Substitutions in an antibody Fv against an ArnR1-like protein

The target is an ArnR1-like winged helix-turn-helix domain-containing protein from unclassified Nitrososphaerota: MLNNRRGKLEIFFDILNAISHESLENGVARPTRVHNRSKLSYDKMQSNLNELEKLHMISKSSLSITKKGRGFLADYNKIKDLQAKIERVYFSR

The starting Fv is: VH: EVQLQESGPSLVKPSQTLSLTCSVTGDSVTSRSRNWIRKFPGNKLEYMGYISANGDTYYNPSLKSRISITRDTSKNQYYLQLNSVTTEDTATYYCARNYKEVQFAYWGQGTTLTVSS VL: DVLMTQTPLSLPVSLGDQASISCRSSQSLLHFGGIIFLEWYLQKPGQSPKLLIYKVSNRFSGVPDRFSGSGSGTDFTLKISRVEAEDLGVYYCFQDQLESPTFGAGTKLELK

Predicted structure:
Amino acid sequence: MLNNRRGKLEIFFDILNAISHESLENGVARPTRVHNRSKLSYDKMQSNLNELEKLHMISKSSLSITKKGRGFLADYNKIKDLQAKIERVYFSR
Amino acid sequence: EVQLQESGPSLVKPSQTLSLTCSVTGDSVTSRSRNWIRKFPGNKLEYMGYISANGDTYYNPSLKSRISITRDTSKNQYYLQLNSVTTEDTATYYCARNYKEVQFAYWGQGTTLTVSS
Amino acid sequence: DVLMTQTPLSLPVSLGDQASISCRSSQSLLHFGGIIFLEWYLQKPGQSPKLLIYKVSNRFSGVPDRFSGSGSGTDFTLKISRVEAEDLGVYYCFQDQLESPTFGAGTKLELK
């Protein structure tokens, strides 16, 4: 058993980050490339994309991130930075 | 302008490791994803995998742990390694690069590799 | 994996004929949105494959307008309005939409 299961917010972050990265690198986010970066099964990828579209964080028609999706990425990165700081300051030796 | 050229051995024995080089000119090997494709006898094409601009890799599950794609930015080259080859790995091997919305806009000339005892 | 079935596998023609090549996917390519990453390649004897069509219907730079692509869902078609000698070779469809990217088995366009 290699992987711990990710929480919903982390999965959303990984998908949105993959879409953003592929769009920057290649000018377009290809579904196969986003799926590869997401580390999800095909079915889980589809269900999460549907949910992200319902939340207005992506456009499925172009597989692109919206302003709201970019806001989610920015906020989640702040959470990750705070978590890293807590681990560095309070848990390190 | 952009050119890709495959090089490596033309013959490998079964159970050995196949190693091929793609030399890139007119472009930086880190500017785009770099792909490997092979064509079997009988004209079937197989997508093998890529190395992305940031160094992440994707490998076709049919090749699983046998395949490795790496690069050397100082030489402007990227590499294919395929372990434990069999006669079924006999093919013409191509390197390729994307352009915008096109996956394989630029191809190398191809190099034929035979796996034979 | 997505199987791409091309028909016919061999297409004998006379120069000037219209040619039509079919590519059918085992699953709909209308996943994840409206853009369909389906491409057509031609490999002439002794050459590497060359891109003709991307995103179902867009001709790549330098490709003559006698080539056209169409389709959606599971069914895709490449048409050549008037076959010229330079069009002979093996045509491949390719999908980069689902799971592992896959090629069709090829259609050899050849003279009668």

Numbering is sequential along each chain; antibody residues are marked VH or VL, and unmarked residues are the target's. VH meets a polar helical surface bearing Glu25, Arg33, Asn36 and Arg37. VL covers a more hydrophobic patch around Pro31, Tyr42 and Leu49, reaches the loop at Ser61, and holds Arg30 with two salt bridges. All structures and outcomes here are computed predictions, and none is an experimental measurement.

The first variant puts aspartate in place of VH Asn54, which rests against His21 from CDR-H2. This is expected to enhance affinity and becomes the running best. The aspartate hydrogen bonds to His21 and takes over the Arg37 salt bridge from VH Asp56, which now bonds to Asn36, as does the VH Thr57 backbone. These gains apparently outweigh the like charge of nearby Glu25.

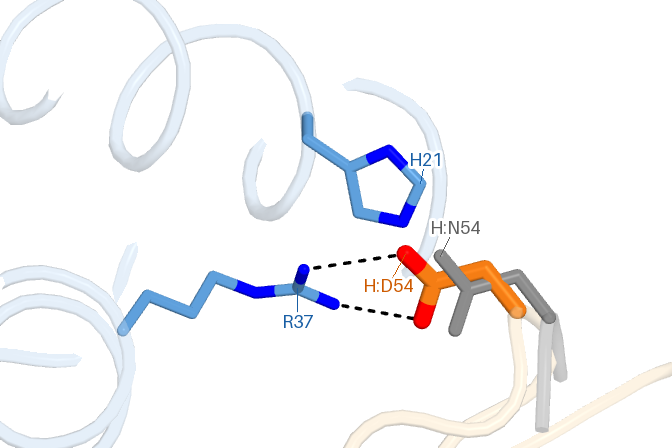
Aspartate (orange) in place of VH Asn54 (gray), with the target's His21 and Arg37 (blue). In every panel, a dashed line is a polar contact in that particular model; the discussion ignores those that don't recur across predictions.

Next comes alanine in place of VL Gln97, a CDR-L3 residue that only grazes Pro31 and Thr32. The substitution is predicted to be neutral and is not kept. Alanine is equally peripheral, suggesting that the glutamine contributes little.

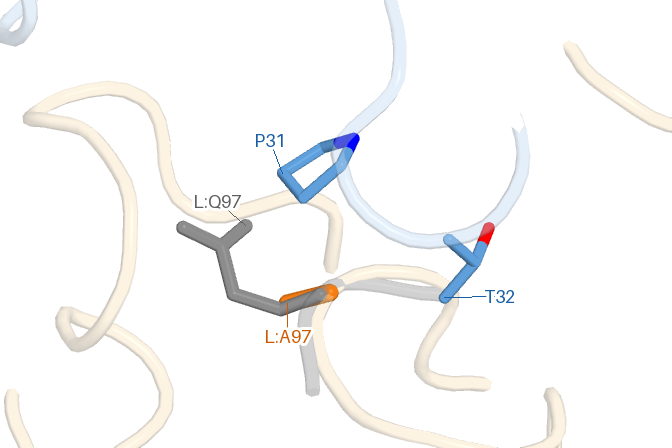
Alanine in place of VL Gln97, with Pro31 and Thr32.

Asparagine in place of VH Asp56 is paired with tyrosine in place of VL His31. The aspartate contacts Asn36 and Arg37, while the histidine, in CDR-L1, hydrogen bonds to Tyr42 and Gln46. This variant is expected to be a stronger binder, and both substitutions are carried forward. Asparagine preserves the aspartate's contacts; tyrosine lies against Pro31, Tyr42 and Leu49 and bonds to His35, and neighbouring VL Phe32 gains Ile58 and Leu63. Better filling of the hydrophobic patch is plausible, though neither substitution is tested alone.

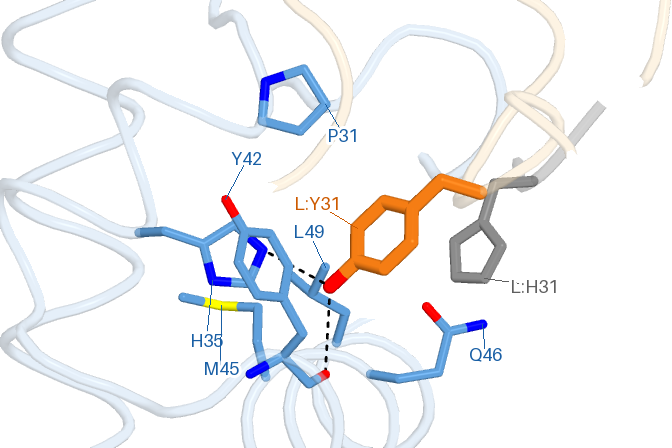
Tyrosine in place of VL His31, with Pro31, His35, Tyr42 and Leu49.

In CDR-H2, tryptophan goes in place of VH Ser52, which sits just within reach of Glu25, Arg33 and Arg37. It is expected to reduce affinity greatly, so serine stays. The indole meets Glu22, Arg33 and Arg37, but VH Asn56 leaves Arg37 and VH Thr57 loses its bond to Asn36. The bulk probably displaces the loop.

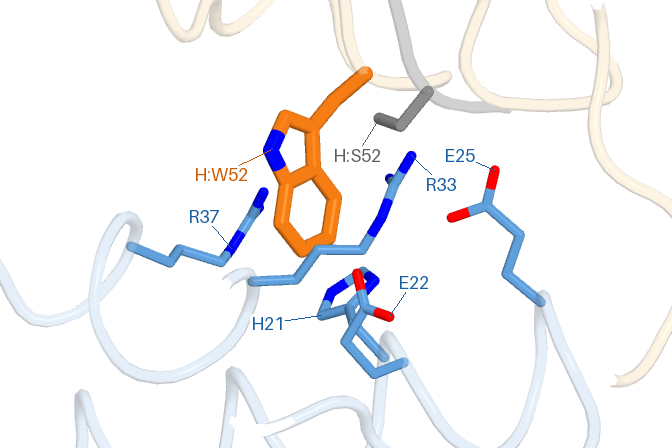
Tryptophan in place of VH Ser52, with Glu22, Glu25, Arg33 and Arg37.

Another variant has lysine in place of VH Asn56, the partner of Asn36 and Arg37, and asparagine in place of VL Leu98, which brushes Thr32 and Tyr42. The pair is predicted to be deleterious and is dropped. The new asparagine contacts Tyr42, but lysine gives up the Asn36 bond and scarcely reaches Arg37. Repulsion from that arginine may contribute, although the two effects cannot be separated.

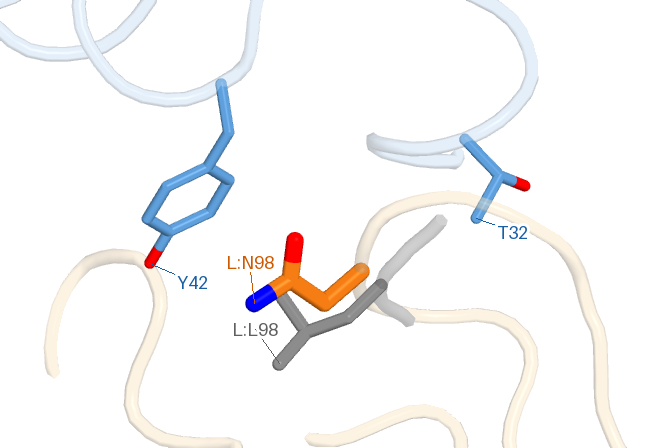
Asparagine in place of VL Leu98, with Thr32 and Tyr42.

Serine in place of VH Arg32 shortens a CDR-H1 residue at the fringe of Glu25. Predicted affinity is about the same, and the running best stands. Serine is just as marginal, so the arginine seems to gain little from the nearby acid.

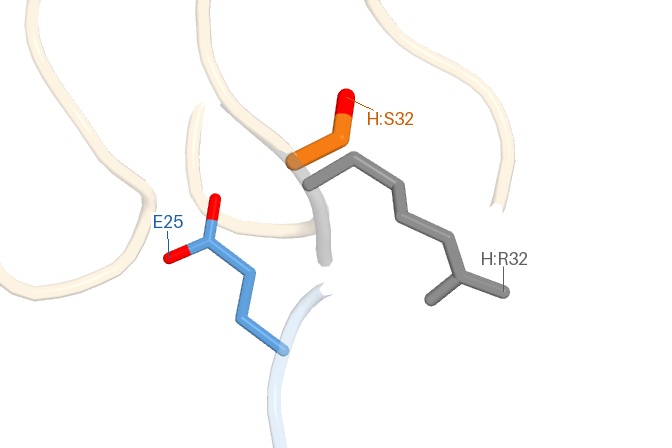
Serine in place of VH Arg32, with Glu25.

Aspartate returns in place of VH Asn56, against Asn36 and Arg37, along with tryptophan in place of VH Gln103, a CDR-H3 residue lightly touching Arg30 and Arg33. The result is expected to be a much weaker binder and is set aside. Aspartate keeps the same contacts and tryptophan presses against Arg30 and Arg33, while VL Phe32 loses Ile58 and VL Glu99 loses its backbone bond to Tyr42. The large ring may shift the interface, but the restored charge could also matter.

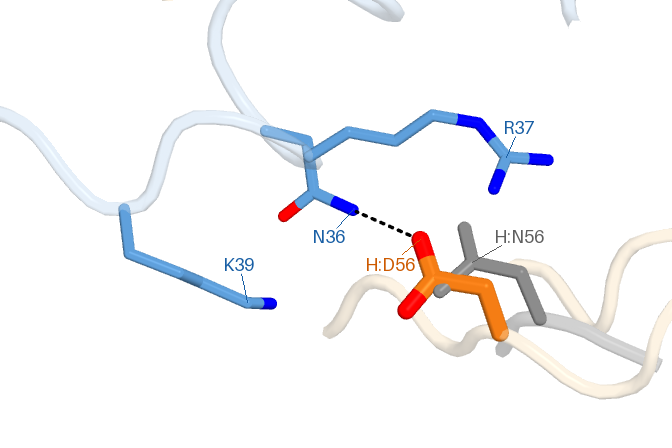
Aspartate in place of VH Asn56, with Asn36, Arg37 and Lys39.

Back in CDR-L1, aspartate is tried in place of VL Gly34, which hardly contacts Ser61. This is predicted to be beneficial and joins the running best. A backbone-to-backbone hydrogen bond with Ser61, seen in the starting design, is recovered, and VL Tyr31 adds contacts with Met45 and Gln46. Since the bond does not use the carboxylate, the benefit may come from steadying a flexible loop.

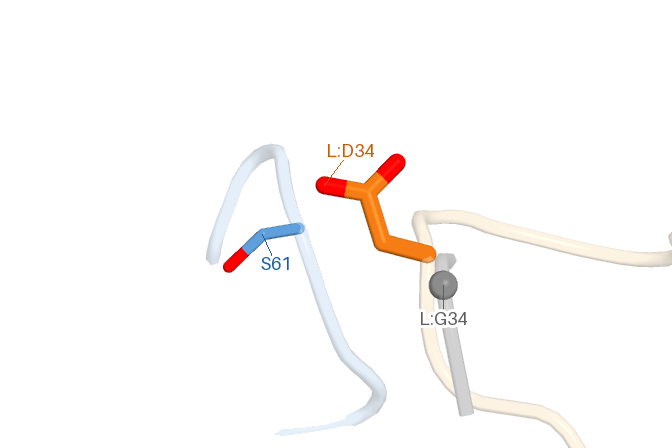
Aspartate in place of VL Gly34, with Ser61.

Leucine in place of VL Phe32 replaces a ring nestled among Leu49, Glu53, Ile58, Ser62 and Leu63. The substitution is expected to reduce affinity and is not adopted. Leucine retains only Leu49 and Leu63, and VL Tyr31 loses Met45. Though hydrophobic, leucine appears too small for this space.

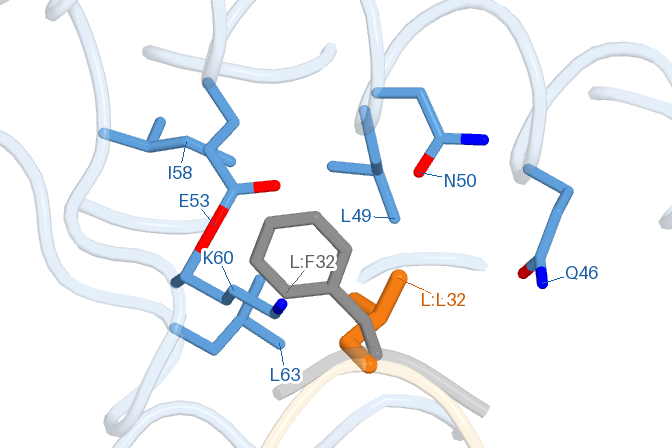
Leucine in place of VL Phe32, with Leu49, Glu53, Ile58 and Leu63.

Leucine is then tried in place of VH Ser52, now only skimming Glu25 and Arg37. A weaker binder is expected, and serine remains. Leucine leans on Arg33 and Arg37, but VH Ser33 loses a hydrogen bond to Glu25 and VH Asn56 loses both partners. As with tryptophan, a larger side chain seems to disrupt the surrounding polar contacts.

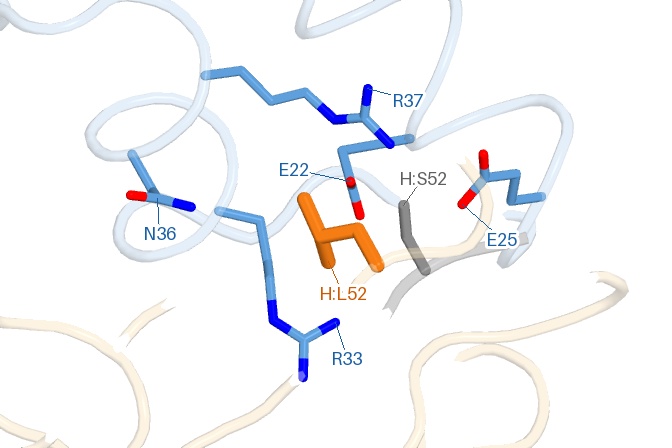
Leucine in place of VH Ser52, with Glu25, Arg33, Asn36 and Arg37.

Asparagine in place of VL Phe32 puts an amide where the ring meets Leu49, Ile58, Leu63 and their neighbours. It is predicted to be deleterious, so phenylalanine is retained. Asparagine contacts only Lys60, and VL Tyr31 no longer packs against Tyr42 or Met45. Taken with the leucine variant, this suggests that the ring both fills the patch and supports the adjacent tyrosine.

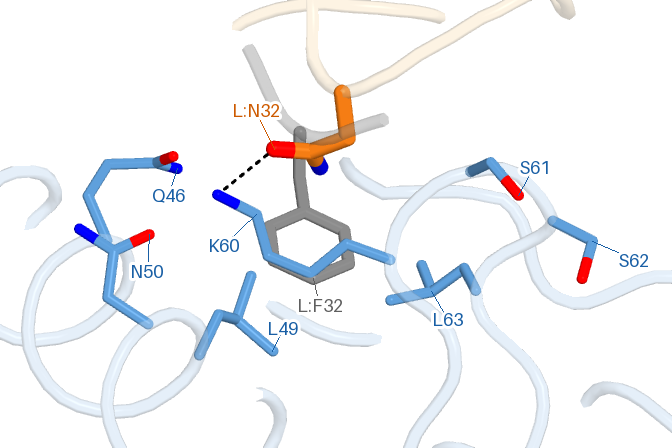
Asparagine in place of VL Phe32, with Leu49, Lys60 and Leu63.

In CDR-H3, glutamate in place of VH Val102 accompanies glycine in place of VH Gln103. Both original residues graze Arg30, and the glutamine also grazes Arg33. Together they are predicted to be neutral, and neither is kept. The glutamate forms no salt bridge with Arg30. Contacts gained elsewhere with Asn26 and Arg33 may offset the lost bond between VH Asn56 and Asn36.

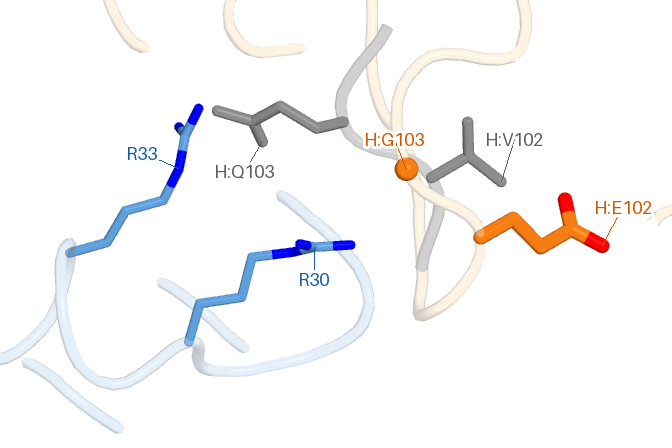
Glutamate and glycine in place of VH Val102 and VH Gln103, with Arg30 and Arg33.

The next variant combines isoleucine in place of VH Tyr50 with glycine in place of VL Phe37. The tyrosine lies on Arg33 and bonds to Asn36; the phenylalanine covers Val28, Arg30 and Pro31. This is expected to reduce affinity sharply and is discarded. Only faint contacts with Arg33 and Arg30 remain at these positions, and VH Asn56 and VH Thr57 also release Asn36. Lost aromatic packing is the likely cause, with each ring's share unknown.

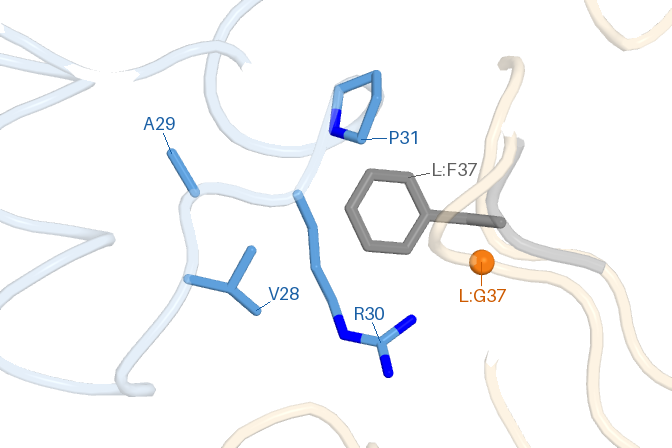
Glycine in place of VL Phe37, with Val28, Arg30 and Pro31.

Isoleucine in place of VL Leu98 reshapes a side chain that now rests on Tyr42. No real change in affinity is expected, and leucine stays. Isoleucine makes the same contact, presumably because its size and character are so similar.

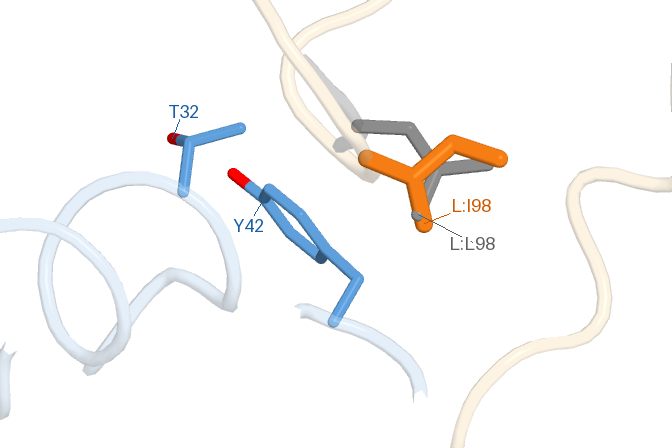
Isoleucine in place of VL Leu98, with Thr32 and Tyr42.

Phenylalanine goes in place of VH Lys100, in CDR-H3 at the edge of Asn26 and Val28. The prediction is neutral, leaving the running best unchanged. The ring hardly reaches Asn26 and seems to find no surface to cover.

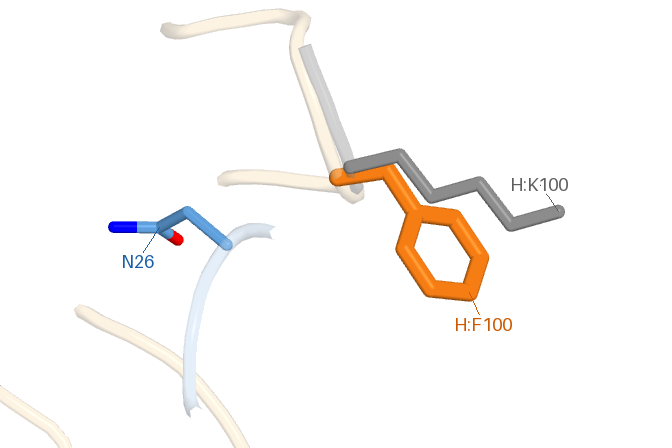
Phenylalanine in place of VH Lys100, with Asn26.

Leucine in place of VL Glu99 alters a CDR-L3 residue whose backbone bonds to Tyr42. It is predicted to be neutral and is not taken up. The bond persists and leucine adds packing against Tyr42; the contacts do not explain why that brings no gain.

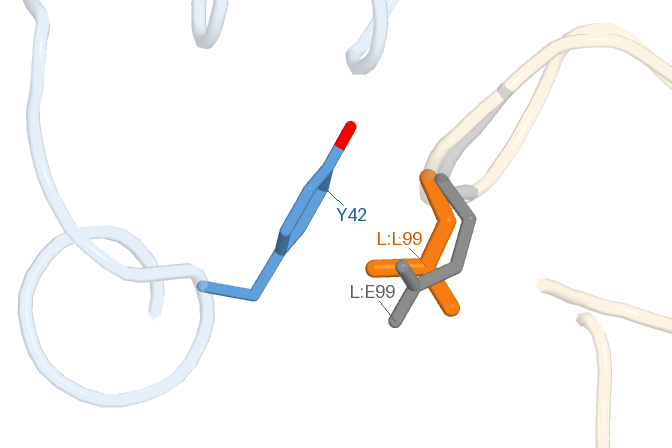
Leucine in place of VL Glu99, with Tyr42.

The best design overall carries VH Asp54, VH Asn56, VL Tyr31 and VL Asp34. Its interface is modelled with confidence, and it is expected to be a far stronger binder than the starting Fv: VH: EVQLQESGPSLVKPSQTLSLTCSVTGDSVTSRSRNWIRKFPGNKLEYMGYISADGNTYYNPSLKSRISITRDTSKNQYYLQLNSVTTEDTATYYCARNYKEVQFAYWGQGTTLTVSS VL: DVLMTQTPLSLPVSLGDQASISCRSSQSLLYFGDIIFLEWYLQKPGQSPKLLIYKVSNRFSGVPDRFSGSGSGTDFTLKISRVEAEDLGVYYCFQDQLESPTFGAGTKLELK

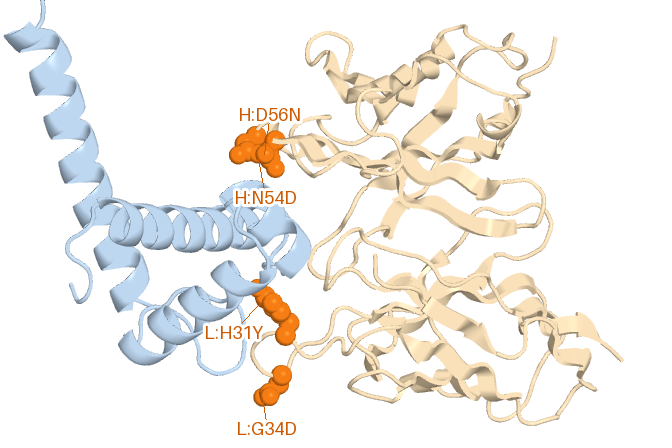
The final complex, with the target pale blue, the Fv pale orange and the substituted side chains as orange spheres.

Against this target, the predictions favor aromatic side chains at VL 31 and 32, spanning the patch from Pro31 and Tyr42 to Leu49 and Leu63, and aspartate over glycine at VL 34 beside Ser61. On the polar face they favor aspartate at VH 54 for Arg37, a small residue at VH 52, and a hydrogen-bonding partner for Asn36, such as asparagine, at VH 56. The rings of VH Tyr50 and VL Phe37 appear worth keeping, though tested only together, while VL Glu39 and VL Asp96 pair with Arg30 but are never varied. The predictions argue against bulk at VH 52, a smaller or polar residue at VL 32 and, less certainly, lysine at VH 56 or tryptophan at VH 103.